# Mutating a helical minibinder against a Caulobacter ester cyclase

The binder covers a largely nonpolar surface of an ester cyclase from Caulobacter. Helices supply a patch of leucines and methionines, bordered by proline-containing loops and the C-terminal tail.

Target sequence: MSSDAAHEFIRRFTDFINSGDPKLAPELVSTDAIFHAPGTPAPLSGPDGYLELLAMLRSAFSDVRWVLEEAVAEGDKIAARFGMSGTNDGSFMGAPPTGKAFQVTSMAFYKLSGGKIVEERGLPDMLSILQQIGLVPQPS

Starting binder, 93 residues: SLEDAIEALLEAMERFIKGEITIEELEKAVEKFEKYIEENPTEDFQNNVKLQFFLAIIQEIFAEQGFFSDEDMKELIDFLARMLKTVEDEISS

Predicted complex (target, then binder):
């Protein structure tokens, strides 16, 4: 895959994750795609798994947004760095909303095949999000 | 079952909060839970986004545990226990 094609892909993927449009998911995400979070033994899979992840995030942070800051492509792989932000205006995992905002850096590595994601390994930095919105303590 | 595995982990988390087991003993309970999930990849678990968030967060906490006081660790584990109870309630419904 050319560098231009990879950067166009990641821009379009960024628009997808910001919209949550279910029509875009199967265009960008393989039916057999796997998404790894650190420490998870059983990854999410496919376009529907990704849409459910986005929906869960939006239920807690209705204004959640990713801003693509940097992307590097080599062969069938893309490394991307995003600014990620939102406001805790909905319940998160049973906890009532705090009304506080967060701003973190999110990073992910993507593997592509046939113009679609077949694998993602990400660093979501959920602990920092929880600390910033006041659900858990910050380090002393 | 997945419910039994969740209940075992919840019990370990509660004992840690009460000071009855060490953080190392809790880490072993988490590893046992993860091994159960790896060996029993059911549709309900594989597509459970809340459980995936739980696992990601608990691993972040253990990776950074040296930066937290004992009391902060108990508060973090208490929050995680509440998250895991939400997952258990969802599976049972």
């Amino acid at each position: 895959m050319s560098s231009d094609a990879a950067h166009e892909f990641i821009r379009r993927f960024t628009d997808f994750i910001n919209s949550g449009d279910p029509k875009l998911a199967p265009e960008l995400v393989s039916t057999d795609a796997i998404f790894h979070a650190p420490g998870t033994p059983a990854p999410l899979s496919g376009p529907d798994g990704y849409l459910e992840l986005l929906a869960m995030l939006r239920s807690a942070f209705s204004d959640v947004r990713w801003v693509l800051e940097e992307a590097v492509a080599e062969g069938d792989k893309i490394a991307a760095r995003f600014g990620m932000s939102g406001t805790n205006d909905g319940s998160f995992m049973g906890a009532p909303p705090t009304g506080k905002a967060f701003q973190v850096t999110s990073m992910a590595f993507y593997k592509l095949s046939g113009g679609k994601i077949v694998e993602e390994r990400g660093l979501p930095d959920m602990l920092s999000i929880l600390q910033q919105i006041g659900l858990v303590p910050q380090p002393s | 079952s997945l419910e039994d595995a969740i209940e075992a982990l919840l019990e370990a988390m509660e004992r840690f909060i009460k000071g009855e087991i060490t953080i190392e003993e809790l880490e072993k309970a988490v590893e046992k839970f993860e091994k159960y999930i790896e060996e029993n990849p059911t549709e309900d678990f594989q597509n459970n986004v809340k459980l995936q968030f739980f696992l990601a967060i608990i691993q972040e906490i253990f990776a950074e545990q040296g930066f937290f006081s004992d009391e902060d660790m108990k508060e973090l584990i208490d929050f995680l226990a509440r998250m895991l109870k939400t997952v258990e309630d969802e599976i049972s419904s």

Binder helix 3 lies across target Leu53, Met56, Leu57, Met126, Leu127 and Leu130. Helix 2 meets the target loop around Pro41, while helix 4 reaches target Met93 and the tail around Pro137. All structures and outcomes here are computed, not measured.

## E34Y/E75M

The sequence containing E34Y/E75M is predicted to bind far more tightly. On binder helix 2, Glu34 only grazes target Gly39 and Pro41, whereas tyrosine rests against Pro41. On helix 4, Met75 keeps the glutamate's contact with target Pro137. Both mutations offer a proline a less polar partner, which plausibly helps, but their contributions cannot be separated. This design becomes the current lead.

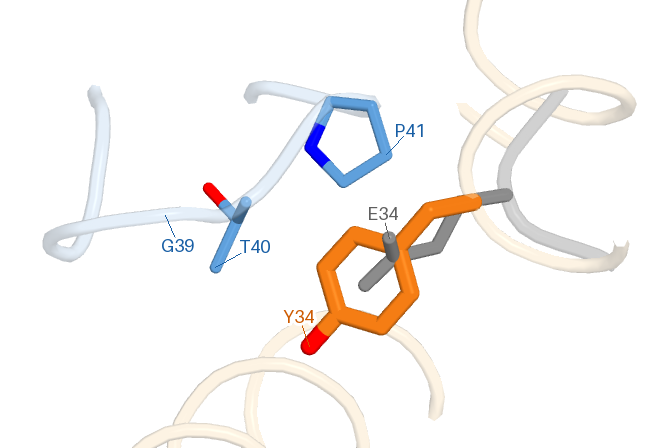
E34Y beside target Gly39, Thr40 and Pro41, with the old side chain gray, the new one orange and the target blue. These views use one predicted model apiece and draw its polar contacts as dashes; the text counts only contacts that most of the models share.

## E60I

Owing to E60I, the modelled complex weakens. Binder Glu60, on helix 3, sits close to the like charge of target Asp125, but also hydrogen-bonds to the backbone of target Met126 and Leu127. Isoleucine still touches those two residues without bonding to them, which probably costs more than removing the repulsion gains.

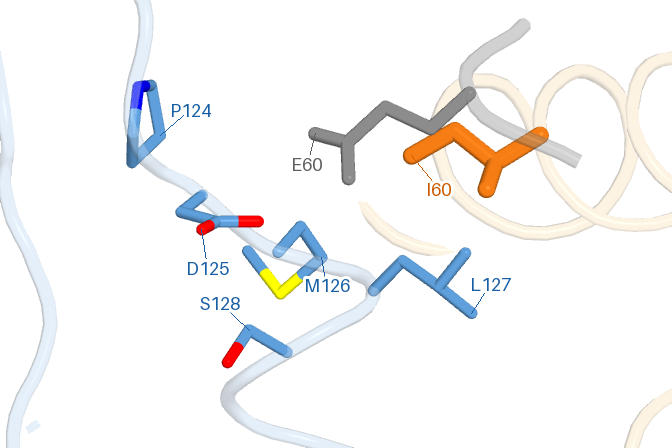
E60I with target Asp125, Met126 and Leu127.

## E60R

If E60R is tested, it is expected to come out behind the current lead. Arginine forms a salt bridge with target Asp125, yet it too loses the backbone hydrogen bonds. The two replacements suggest that accepting those bonds matters more than matching the nearby charge. The binder keeps Glu60.

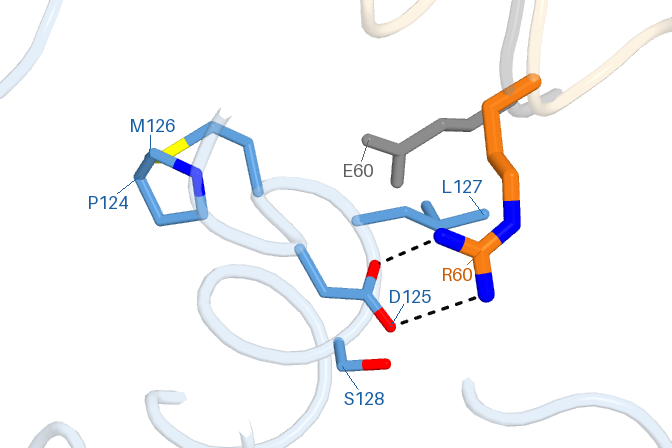
E60R with target Asp125, Met126 and Leu127.

## L51I

With L51I introduced, predicted affinity falls. Leu51, on binder helix 3, only brushes target Ala42, and isoleucine makes no consistent target contact. The contacts do not explain the loss, although a β-branched residue may suit the helix less well. Leucine stays.

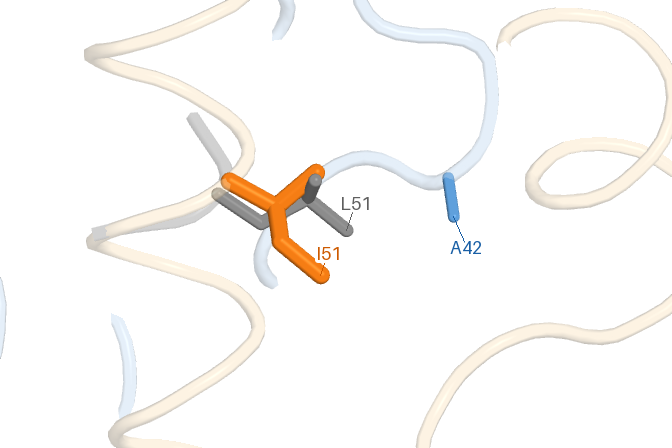
L51I near target Ala42.

## F53W

F53W renders the binder far less potent in predicted binding. From helix 3, binder Phe53 nestles among target Leu53, Met56, Leu57, Phe92 and Met126. The tryptophan variant cannot be placed reliably on the target, so its contacts are unknown. The larger indole may simply not fit, and phenylalanine stays.

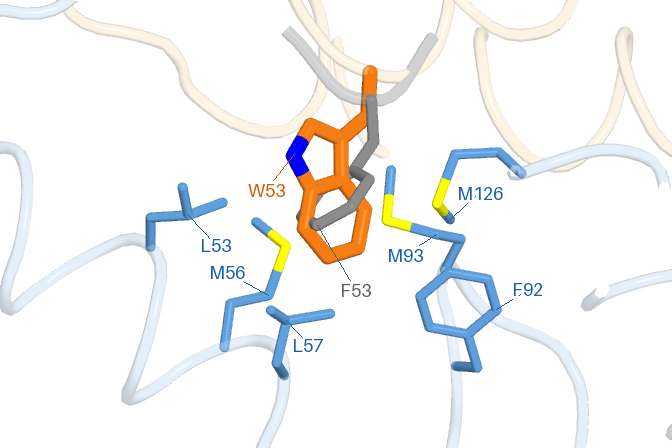
F53W among target Leu53, Met56, Leu57, Phe92, Met93 and Met126.

## I37W

The sequence containing I37W is predicted to bind more loosely. Ile37, on binder helix 2, lies against target Pro41 and Ala42; tryptophan meets target Thr40 instead. Despite some new contacts elsewhere, binder Val49 loses touch with target Glu52 and Leu53, and binder Gln52 loses its hydrogen bond to target Thr40. The bulky ring may shift how the binder sits, and it is not kept.

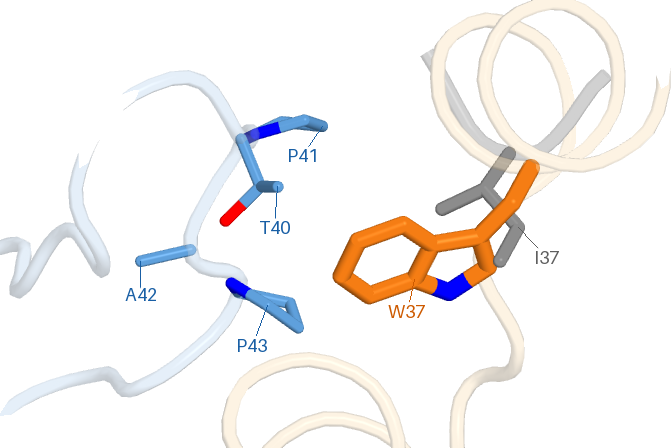
I37W beside target Thr40, Pro41 and Ala42.

## Q59H

Owing to Q59H, the computed complex strengthens. On binder helix 3, Gln59 touches only target Gly39, while histidine also reaches target Pro38. A flat ring may cover this turn better, apparently outweighing the loss of the hydrogen bond from binder Gln52 to target Thr40. His59 joins the current lead.

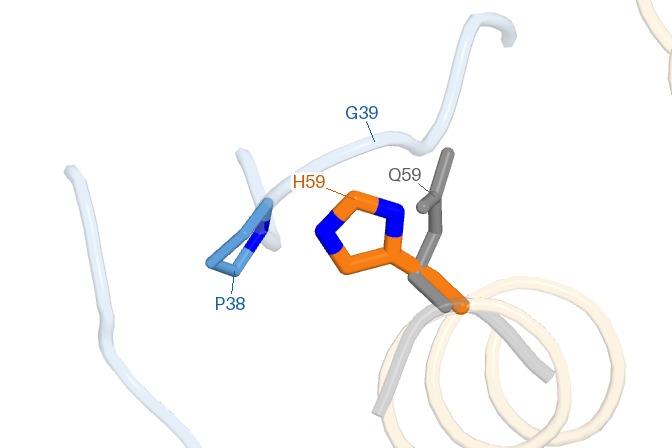
Q59H beside target Pro38 and Gly39.

## V87T

If V87T is tested, it is expected to finish far behind the current lead. Val87, on binder helix 4, scarcely reaches target Met93, and the threonine variant gives no trustworthy bound structure. So slight a contact cannot explain the drop; perhaps the hydroxyl disturbs the binder's own packing. Valine stays.

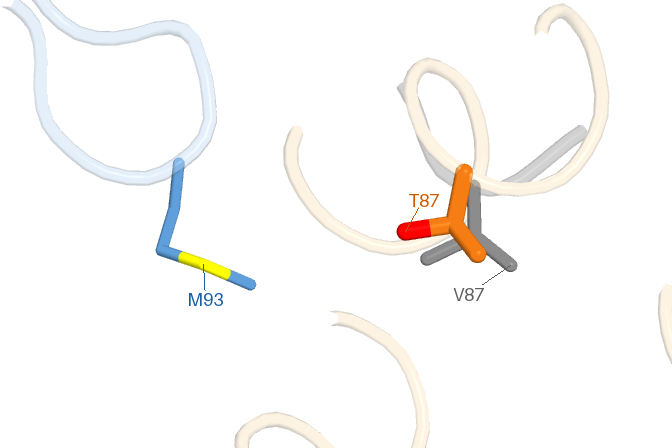
V87T near target Met93.

## A56V

With A56V introduced, predicted affinity rises. Ala56, on binder helix 3, only skims target Ala37, Thr40 and Pro124. Valine reaches target Met126, and binder Gln52 now leans on target Thr40. The two extra methyl groups probably fill spare room beside the hydrophobic patch. Val56 is carried forward.

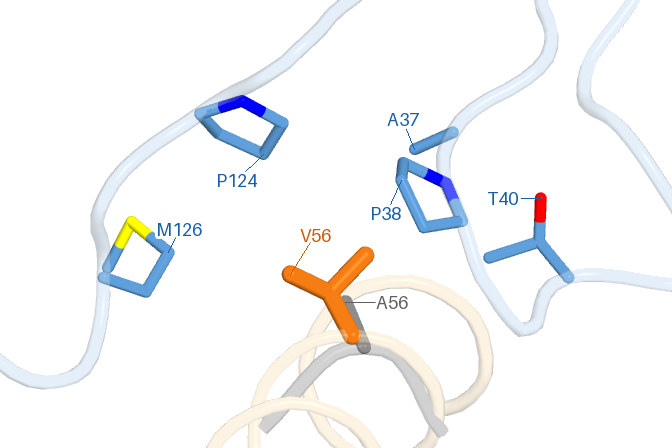
A56V among target Ala37, Thr40, Pro124 and Met126.

## E38K/R82T

E38K/R82T leaves the binder about as potent as before in predicted binding. On binder helix 2, Lys38 touches target Pro41 as glutamate does, suggesting that charge matters little there. On helix 4, Thr82 exchanges arginine's glancing contact with target Met93 for packing against target Gly94. Neither mutation is kept.

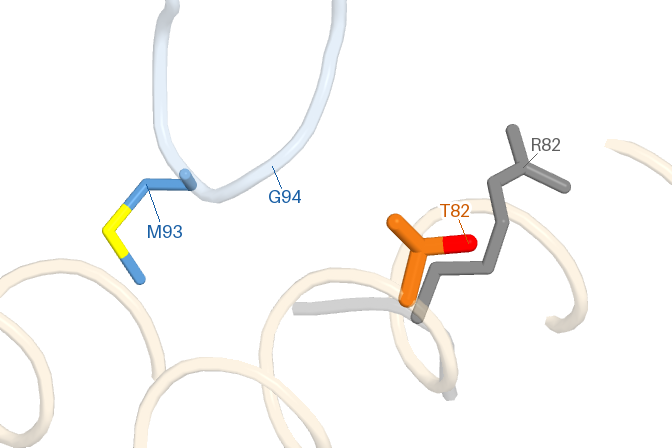
R82T beside target Met93 and Gly94.

## I37V

The sequence containing I37V is predicted to bind about as tightly as the current lead. Valine keeps isoleucine's contact with target Pro41 but no longer reaches target Ala42, which therefore seems to add little at this position. The current lead is unchanged.

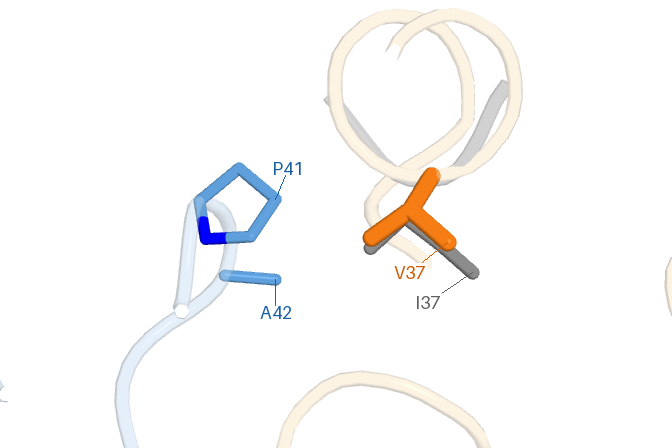
I37V beside target Pro41 and Ala42.

## L55I/D72V

Owing to L55I/D72V, the modelled complex weakens sharply. On binder helix 3, Leu55 touches target Thr40, and isoleucine adds target Gly39 and Pro41. On helix 4, Val72 meets target Pro137 as aspartate does. Elsewhere, binder Asn47 loses a hydrogen bond to the backbone of target Ser45, and binder Phe53 trades target Phe92 for Met93. Helix 3 may be seated differently, but neither mutation can be blamed alone, and both are dropped.

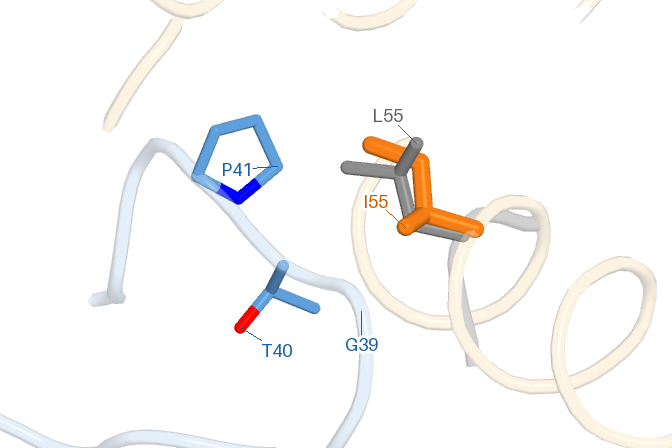
L55I beside target Gly39, Thr40 and Pro41.

## I57Q/F68Y

If I57Q/F68Y is tested, it is expected to trail the current lead by a wide margin. Ile57, on binder helix 3, contacts target Phe92, Met126 and Leu130; glutamine loses Phe92. In the following binder loop, Tyr68 keeps target Pro139 and hydrogen-bonds to target Gln131, but gives up target Leu127. Binder Val56 also loses target Met126. A polar amide in this greasy patch is a plausible cause, though the pair cannot be disentangled. Neither is kept.

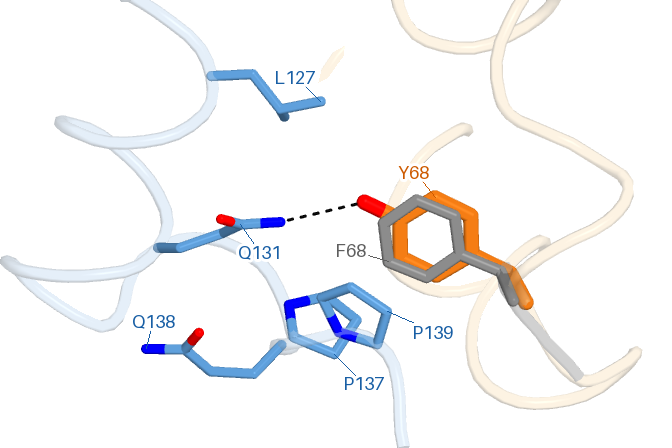
F68Y with target Leu127, Gln131 and Pro139.

## I37P

With I37P introduced, predicted affinity holds roughly steady. Proline preserves the contacts with target Pro41 and Ala42. Binder Glu38 loses target Pro41, while binder Phe45 and Gln46 pick up target Ala42. Proline often disrupts helices, but a local adjustment seems to absorb it here. Isoleucine stays.

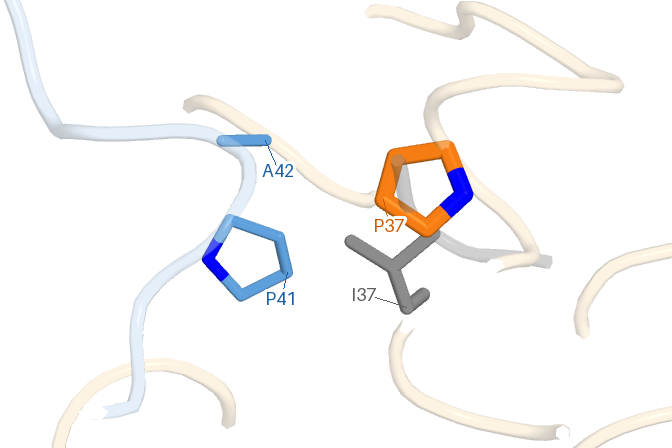
I37P beside target Pro41 and Ala42.

## F68M

F68M renders the binder less potent in predicted binding. From its loop, binder Phe68 spans target Leu127 and Pro139, whereas methionine merely grazes Leu127. Binder helix 4 also loses contacts with target Pro137 and Met93. A rigid ring probably bridges the target's helix and tail better than a flexible chain, and Phe68 is retained.

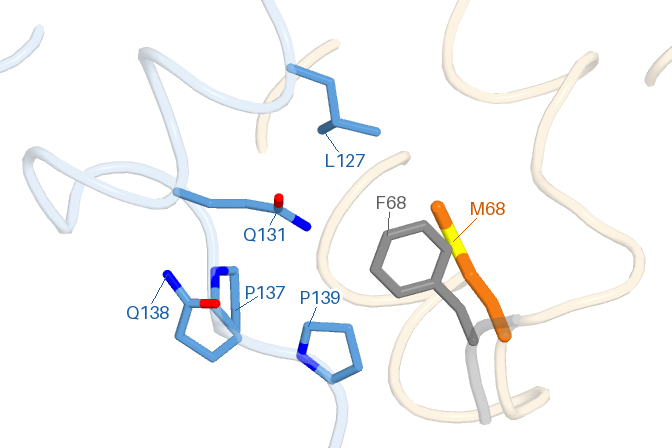
F68M with target Leu127, Pro137 and Pro139.

## I37F

The sequence containing I37F is predicted to bind with essentially unchanged tightness. Phenylalanine touches target Pro41 but not Ala42; binder Tyr34 gains target Gly39 as binder Glu38 loses target Pro41. The position seems to have room for a phenyl ring, though less for an indole. The current lead stands.

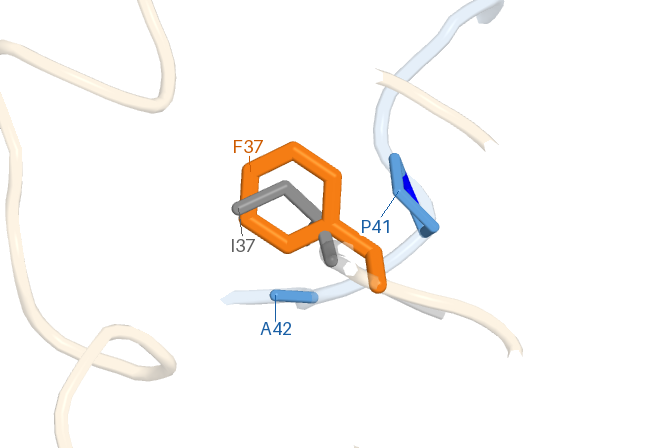
I37F beside target Pro41 and Ala42.

## E34Y/A56V/Q59H/E75M

The best design carries E34Y/A56V/Q59H/E75M. It is predicted to bind far better than the starting binder, and its interface is modelled with confidence.

Final sequence: SLEDAIEALLEAMERFIKGEITIEELEKAVEKFYKYIEENPTEDFQNNVKLQFFLVIIHEIFAEQGFFSDEDMKMLIDFLARMLKTVEDEISS

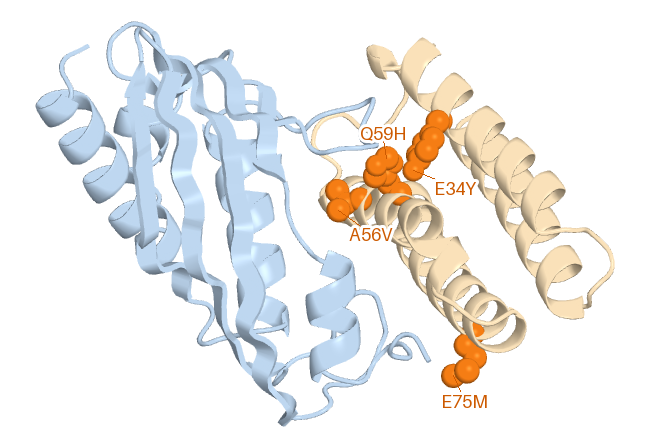
The final complex, with the target pale blue, the binder pale orange and the side chains of E34Y/A56V/Q59H/E75M as orange spheres.

## What this target wants from a binder

The predictions favor a closely fitted nonpolar face on binder helix 3: phenylalanine at 53, valine at 56 and probably isoleucine at 57, all meeting target Met126. Beside that face, they favor glutamate at binder position 60 as an acceptor for the target backbone, even with target Asp125 nearby.

Around the rim, they favor rings and nonpolar chains against the target's prolines. Binder His59 meets target Pro38, and binder Phe68 meets target Pro139. Binder Tyr34 and Met75, supported only as a pair, meet target Pro41 and Pro137. Binder position 37 is permissive, accepting isoleucine, valine, proline or phenylalanine.

In the binder, the predictions argue against tryptophan at 37 or 53, isoleucine or arginine at 60, methionine at 68, and the pairs L55I/D72V and I57Q/F68Y. They also favor keeping Leu51 and Val87, where even conservative mutations lower predicted affinity despite almost no contact with the target.